# Side-chain choices for a minibinder against a bacterial short-chain dehydrogenase

The surface covered by this binder combined a largely hydrophobic helical stretch with several loops, which offered nonpolar side chains and exposed backbone, and a scattering of charged residues. It belonged to a bacterial NAD(P)-dependent dehydrogenase of the short-chain alcohol dehydrogenase family.

Target sequence: MLFSGKNIIVTGATGDLGTAITQRLIAQGANVLAVDSNEAGLARLITEVSGPGALHTFVADVSDSEQVLGYATRAFELWGKVDGFVNNAGVQTPVRPIVEFPEEDFDRVMAVNVRGVFLGMKYVLPRMRGGGSVVNMSSALGVVGGAGIVAYVASKHAIIGMSKTAALEQGARGIRVNACAPGPIAGRMTSKLADEVFAGTSKTFAETVPLGRHGTPEDVAGMVAFLLSDDSGYATGTTHSVDGGFTTA

The binder was a 65-residue miniprotein that met this surface with three helices.

Starting binder sequence: SLAERARRVFEREGLSAKELADFLYEMIAYMGRAGQLTEQELEEFRKLAAEAYALHMEEERRARQ

In silico complex, binder last:
């Protein structure tokens, strides 16, 4: 199995992407430490995920330095080393023009989406003693802009920058660091509701992207798994889009 | 309006204020950037997104009490 014997931390594990990533890794034999602030969501994840791998959980706020040290320490206690690390935790932003954007919401987004990734790398990288792979979740909106979402856009661009720095620092230790940039992702129900909203108009979400559909969490999990695997052994310091072609124009 | 239809669809399905806010965020971010929405449609989506986000944050505040 692709991840048999591999020890992997996934943050934001209870969200749609985190669940799909965790399921993919467990199905491929990984030992996963699933980290999220939503304790009930972690309990649910245990019941939903199945496969030959082993699943552990840890409740943490990724913006809190002691709690991030906590999950890195727990992973090391469980396994003695970490082979993979997925920084996936993130928060939603309000939609407001820059000149009206609330400072508190800006700070909250930066604390989770940027500081959380920084702290994760700060504490997990030393525990990746045998080399490994880090995937930092950016976004299509980490490579292009979006009106009304300045904090989210800024935070996702910052993740790409931090990935480049970490790749330069960690290459000699055999640790690769890449960003993954998903585009518009939705489950089947949300996609059908979007189609209903636009029914009877000339507008469809499908025309927004060349592949003509939302991506799925499984589409993203496939790229994350590839970047965590030895099959991507020469890929480091770059951003890998999973956006249906949204950003190519 | 598309915004009124979105509200009706999400209410009919019993979806949360957070789910509506997330949907409107995606429409603004992706369809707006792609030029698929008029300025009026964007403004209507922004207003509804602000309402949904505020309701979501109020629901979270009450849950902490």
């Amino acid at each position: 199995m692709l991840f048999s014997g591999k020890n992997i931390i996934v943050t934001g594990a209870t969200g749609d992407l985190g669940t799909a990533i965790t399921q993919r890794l467990i199905a491929q034999g990984a030992n996963v430490l699933a980290v999220d602030s939503n304790e009930a969501g972690l309990a649910r994840l245990i019941t939903e995920v199945s496969g030959p791998g082993a699943l552990h959980t840890f409740v943490a706020d990724v913006s809190d330095s002691e709690q991030v040290l906590g999950y890195a320490t727990r992973a090391f206690e469980l396994w003695g080393k970490v082979d993979g690390f997925v920084n996936n935790a993130g928060v939603q932003t309000p939609v407001r023009p820059i000149v009206e954007f609330p400072e508190e919401d800006f700070d909250r987004v930066m604390a989770v989406n940027v500081r959380g990734v920084f702290l994760g790398m700060k504490y997990v990288l030393p525990r990746m003693r045998g080399g490994g792979s880090v995937v930092n979740m950016s976004s299509a909106l980490g490579v292009v802009g979006g009106a009304g979402i300045v904090a989210y856009v800024a935070s996702k661009h910052a993740i790409i920058g931090m990935s480049k720095t970490a790749a330069l620092e960690q290459g000699a230790r055999g640790i690769r660091v890449n960003a993954c940039a998903p585009g518009p992702i939705a489950g089947r129900m949300t996609s059908k509701l979007a189609d209903e909203v636009f029914a009877g108009t000339s507008k469809t979400f499908a025309e927004t992207v060349p592949l003509g559909r939302h991506g799925t969490p499984e589409d993203v999990a496939g790229m994350v798994a590839f970047l965590l695997s030895d099959d991507s052994g020469y890929a480091t310091g770059t951003t890998h889009s999973v956006d249906g072609g949204f950003t190519t124009a | 309006s598309l915004a009124e239809r979105a509200r009706r669809v999400f209410e009919r399905e019993g979806l949360s204020a957070k789910e509506l806010a997330d949907f409107l965020y995606e429409m603004i971010a992706y369809m707006g950037r792609a030029g698929q929405l008029t300025e009026q449609e964007l403004e209507e989506f922004r207003k509804l997104a602000a309402e949904a986000y505020a309701l979501h944050m109020e629901e979270e505040r009450r849950a902490r009490q």

All structures and outcomes here were computed, so they are plausible predictions that no measurement has verified. Each mutant was made from, and compared with, the best design up to that point, which I call the template.

## Y25F

There was reason to expect that Y25F made binding to the target stronger. In helix 2 of the binder, Y25 had rested against target Q92, T93, I149 and Y152. Phenylalanine kept most of those neighbours but exchanged T93 for the hydrophobic L141. Elsewhere, binder E13 eased away from target L193, and binder M27 from target F205.

Removing the hydroxyl probably suited this partly nonpolar pocket, since burying a polar group without a partner is costly. The mutant became the template.

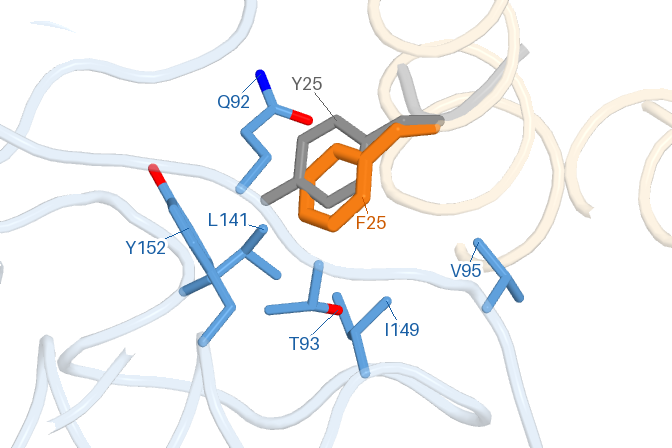
Binder Y25F, with the old side chain in gray, the new one in orange, and target Q92, T93, V95, L141, I149 and Y152 in blue. Each close-up shows one of several predicted models, with close polar atoms joined by dashes; the description keeps to bonds found in a majority of the models.

## M31W

For M31W, the predicted verdict was that binding worsened. Binder M31, in helix 2, had lain against target F198 and F205. Tryptophan retained both and also reached target K203 and T204, but binder F45 lost target F198, and binder F25 lost target Q92. The rigid indole may have disturbed packing that a flexible methionine allowed, so its longer reach did not pay. The template kept M31.

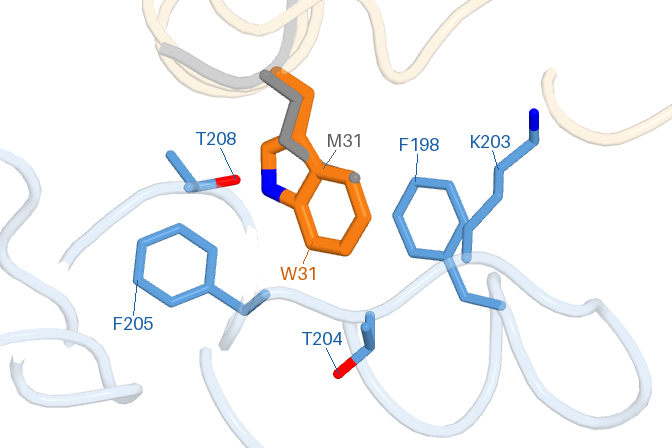
Binder M31W with target F198, K203, T204, F205 and T208.

## F10V

The F10V mutant's modelled binding roughly paralleled the template's. Either side chain at this helix 1 position touched target L193, suggesting that a small hydrophobe could stand in for the ring. Other contacts shifted in both directions: binder F23 gained target L193, for example, while binder A6 lost target V197. The substitution was not carried forward.

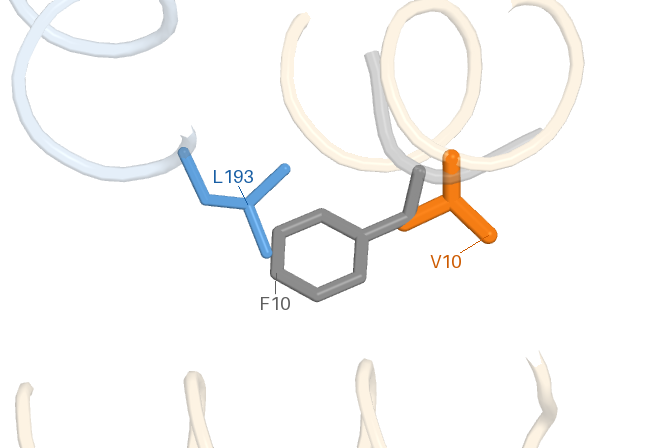
Binder F10V beside target L193.

## V9E

V9E was predicted to leave the binder about as able to bind as before. Binder V9, in helix 1, had contacted target L193 and E196. Glutamate lost the leucine and put its negative charge near E196, while binder L37 picked up target F198. Like charges would normally be unfavorable, and the contacts did not clearly explain why these were tolerated. Valine stayed.

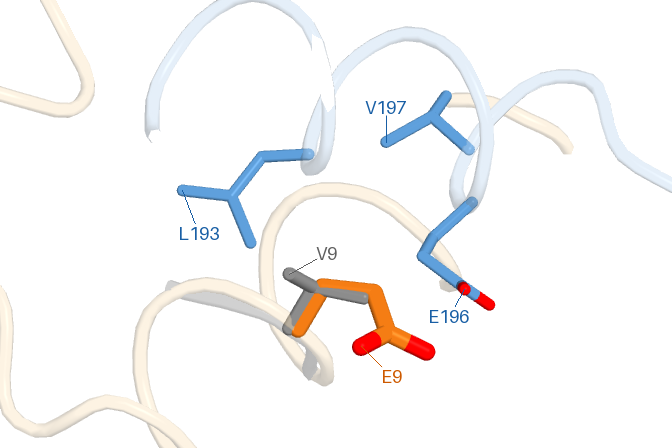
Binder V9E with target L193, E196 and V197.

## Q36R

With Q36R, computed binding stayed about where it was. This binder loop residue hydrogen-bonded to target K203 through its own backbone, so the bond survived the change of side chain. Arginine added a salt bridge to target E207. Such pairs often yield little when water competes for both charges, which may have been the case here. The template was unchanged.

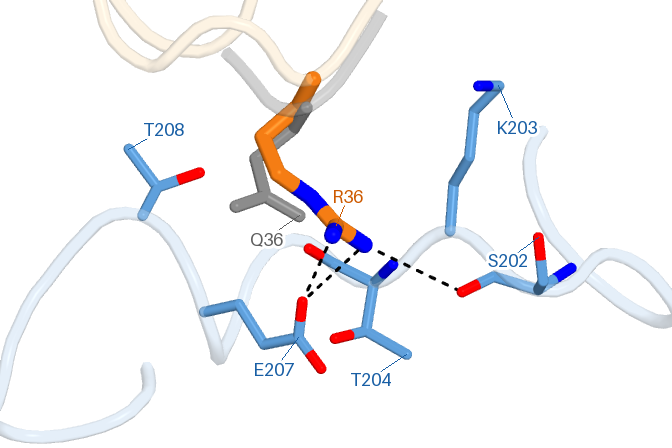
Binder Q36R with target S202, K203, T204, E207 and T208.

## E13N+F45A

The complex with the E13N+F45A mutant was predicted to be about as tight as the template's. In binder helix 1, E13 had only grazed target L193, whereas asparagine settled against it. In helix 3, alanine gave up the contact that F45 had made with target F198.

Binder F23 now reached F198, and binder L15 and M31 gained target L193 and T208, respectively. That repacking might have offset the missing ring, but the effects of the two substitutions could not be separated. Neither was kept.

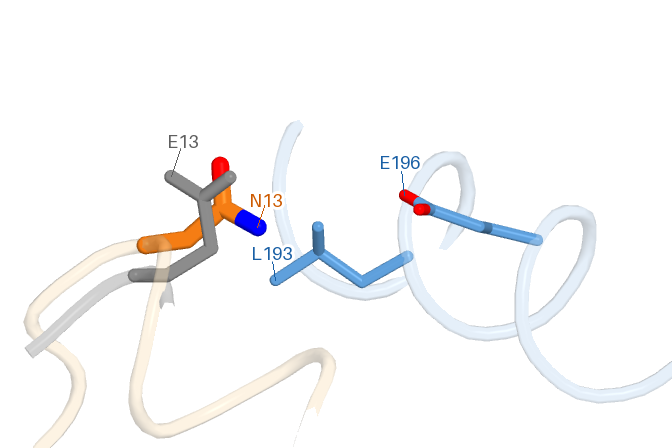
Binder E13N with target L193 and E196.

## Y53F

Y53F was expected to make binding neither stronger nor weaker. Binder Y53, in helix 3, lay against target T93, P94 and D105 and hydrogen-bonded to D105 and R108. Phenylalanine preserved the packing without those bonds, which suggested that the hydroxyl contributed little overall. Tyrosine remained in the template.

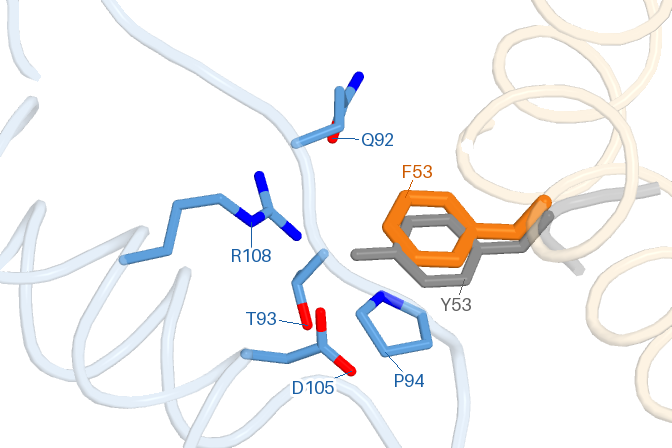
Binder Y53F with target Q92, T93, P94, D105 and R108.

## Y30S

The computed verdict on Y30S was weaker binding. From binder helix 2, Y30 had fitted against target G183, P184 and F246 and formed a hydrogen bond with the G183 backbone. Serine retained only P184. Although it also carried a hydroxyl, it was apparently too short to reach that backbone or fill the space left by the ring. The mutant was set aside.

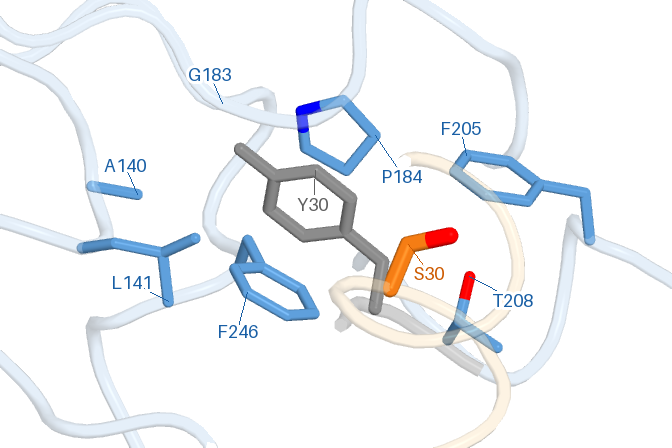
Binder Y30S with target A140, L141, G183, P184, F205, T208 and F246.

## Y30A

In predicted binding, the Y30A mutant underperformed the template. Alanine touched target F205 and F246, and binder M27 regained F205, but the tyrosine's contacts with target G183 and P184 disappeared. Since a small polar residue and a small nonpolar one both fell short, lost volume seemed the likely common cause. Y30 was retained.

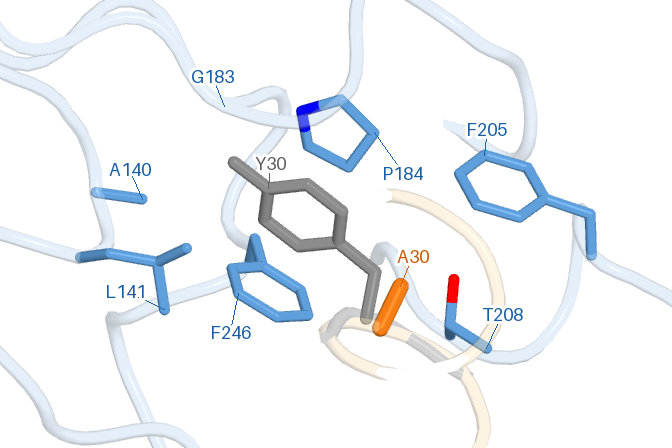
Binder Y30A with target A140, L141, G183, P184, F205, T208 and F246.

## Y53S

Y53S was predicted to leave the binder less able to bind the target. Serine merely brushed target P94, giving up the tyrosine's packing along T93, P94 and D105 as well as its bonds to D105 and R108. Binder Y53F had shed the same hydrogen bonds without an evident penalty, so the missing ring was the better explanation. Serine was not adopted.

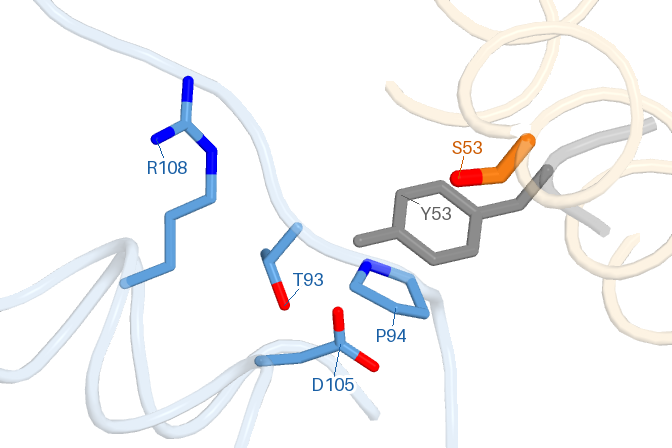
Binder Y53S with target T93, P94, D105 and R108.

## Y30F

With Y30F, modelled binding held roughly steady. Phenylalanine lost the hydrogen bond to target G183 but still covered G183, P184 and F246, and added L141. The backbone bond from binder Q36 to target K203 also dropped out. Taken with the serine and alanine mutants, this pointed to aromatic bulk as the main need at binder position 30. The template kept its tyrosine.

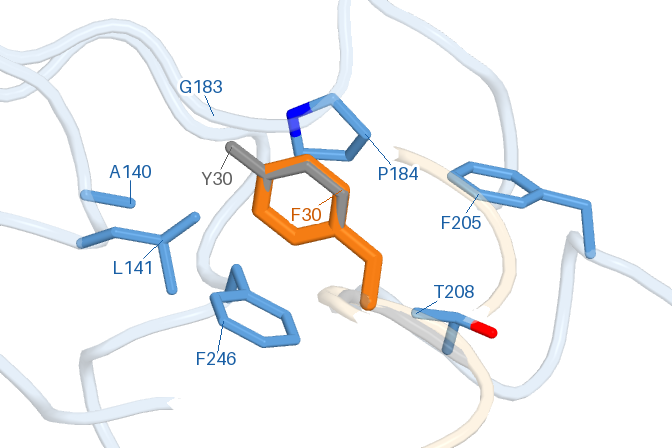
Binder Y30F with target A140, L141, G183, P184, F205, T208 and F246.

## F23L

The complex with the F23L mutant was computed to be less tight than the template's. Binder F23, in helix 2, had leaned on A194 and V197 in a target helix. Leucine met target T190 instead, and binder F45 lost target F198. New contacts from binder F10 and E13 to the same target helix apparently did not compensate. Hydrophobicity alone seemed insufficient without the ring's reach and shape, and F23 stayed.

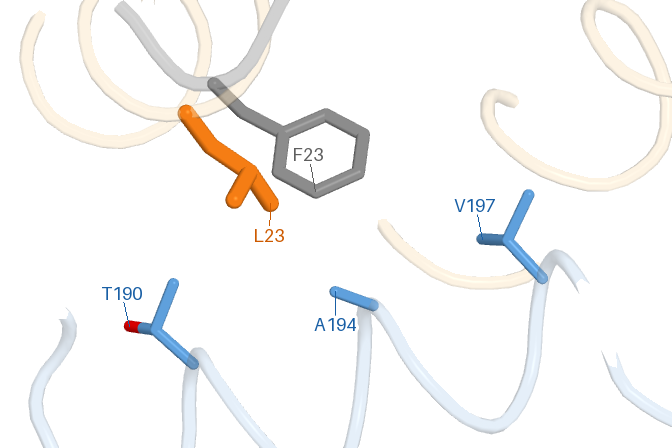
Binder F23L with target T190, A194 and V197.

## R12K

There was reason to expect little change in binding from R12K. Binder R12, in helix 1, had formed a salt bridge with target E196, while lysine found no lasting partner despite its matching charge. Binder E13 also came close to E196, and binder L15 gained target L193. The bridge appeared dispensable, but lysine offered no advantage and was not kept.

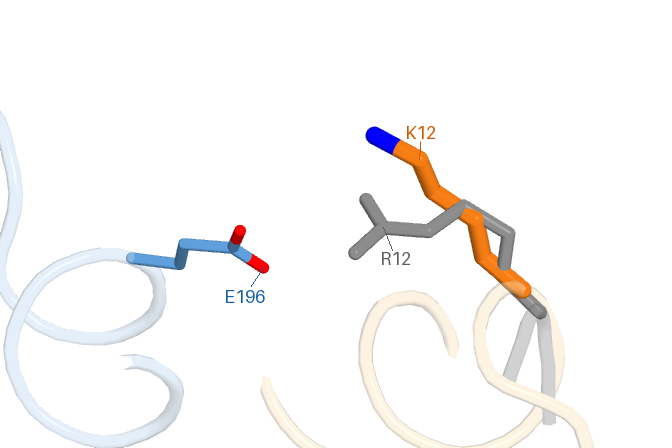
Binder R12K beside target E196.

## R5I

For R5I, the predicted verdict was essentially steady binding. Binder R5, in helix 1, had touched target V197 and hydrogen-bonded to the backbone of V197 and A199. Isoleucine kept only the nonpolar contact with V197. The arginine's bonds may have done little more than repay the cost of ordering and desolvating a long, charged side chain. R5 remained.

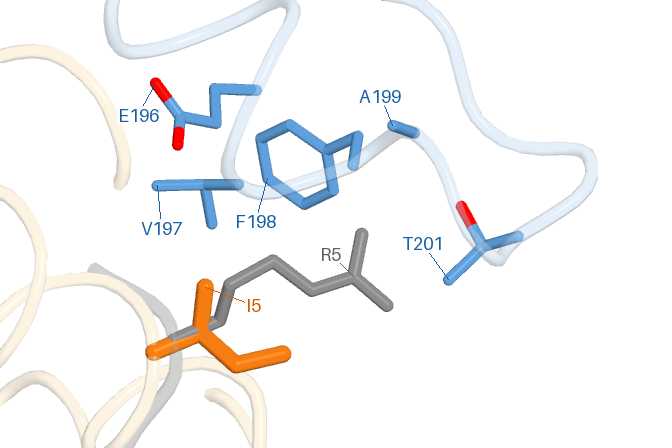
Binder R5I with target E196, V197, F198, A199 and T201.

## A49N

The A49N mutant's predicted binding outperformed the template's. Binder A49, in helix 3, had scarcely reached target V95. Asparagine both rested against that loop residue and hydrogen-bonded to its backbone. Elsewhere, binder D22 gained contact with target Q92, binder E26 hydrogen-bonded to it, and binder E13 returned to target L193.

A short amide plausibly bridged the gap to the loop while giving up little flexibility. A49N joined Y25F in the template.

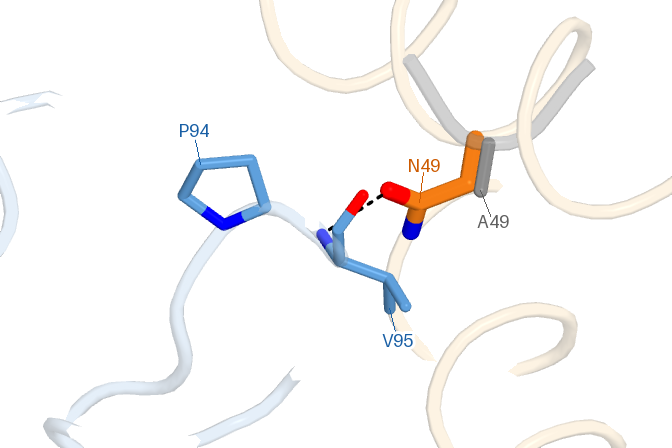
Binder A49N with target P94 and V95.

## D22E+A50N

The complex with the D22E+A50N mutant was predicted to be tighter than the template's. In binder helix 2, glutamate kept the aspartate's charge and its contact with target Q92. In helix 3, A50 had made no consistent target contact, whereas N50 hydrogen-bonded to the backbone of target V95, alongside binder N49.

That bond was a tempting explanation, but neither substitution was tried alone, so the credit belonged to the pair. Both were carried forward.

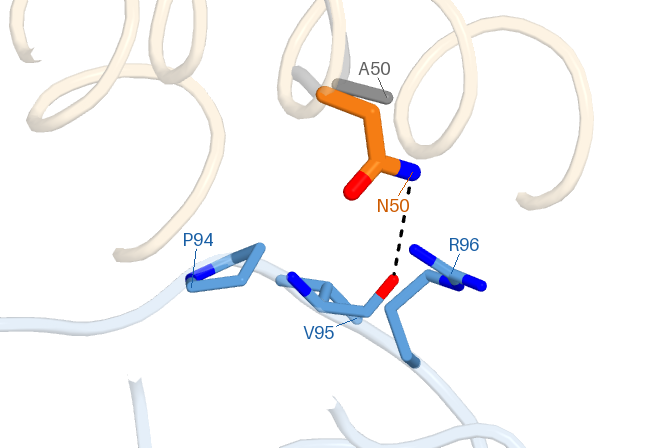
Binder A50N with target P94, V95 and R96.

## D22E+Y25F+A49N+A50N

The best design overall carried D22E+Y25F+A49N+A50N. Its predicted binding was far better than the starting design's, and its interface was modelled with confidence.

Final binder sequence: SLAERARRVFEREGLSAKELAEFLFEMIAYMGRAGQLTEQELEEFRKLNNEAYALHMEEERRARQ

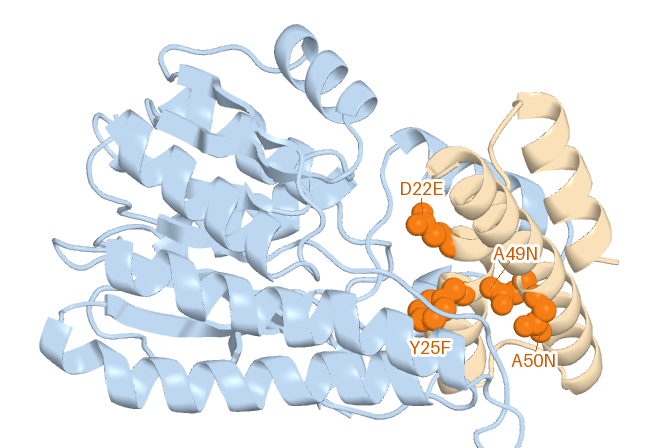
The whole final complex, with the target in pale blue, the binder in pale orange, and the side chains that differ from the start as orange spheres.

## What this target wanted from a binder

The predictions favored an aromatic core on binder helix 2. Phenylalanine at position 23 suited target A194 and V197, and phenylalanine at 25 was preferred to tyrosine beside target I149 and Y152. Either ring served at position 30, against target G183, P184 and F246. At binder position 31, methionine suited target F198 and F205 better than tryptophan did.

On helix 3, they favored tyrosine or phenylalanine at position 53, over target T93 and P94, and asparagine at 49 to engage the backbone of target V95. Asparagine at binder position 50 was favored together with glutamate at 22.

Binder positions 5, 9, 10, 12 and 36 tolerated the substitutions tried, and adding or removing a salt bridge made little predicted difference. The changes to avoid were small residues at binder positions 30 and 53, leucine at 23 and tryptophan at 31.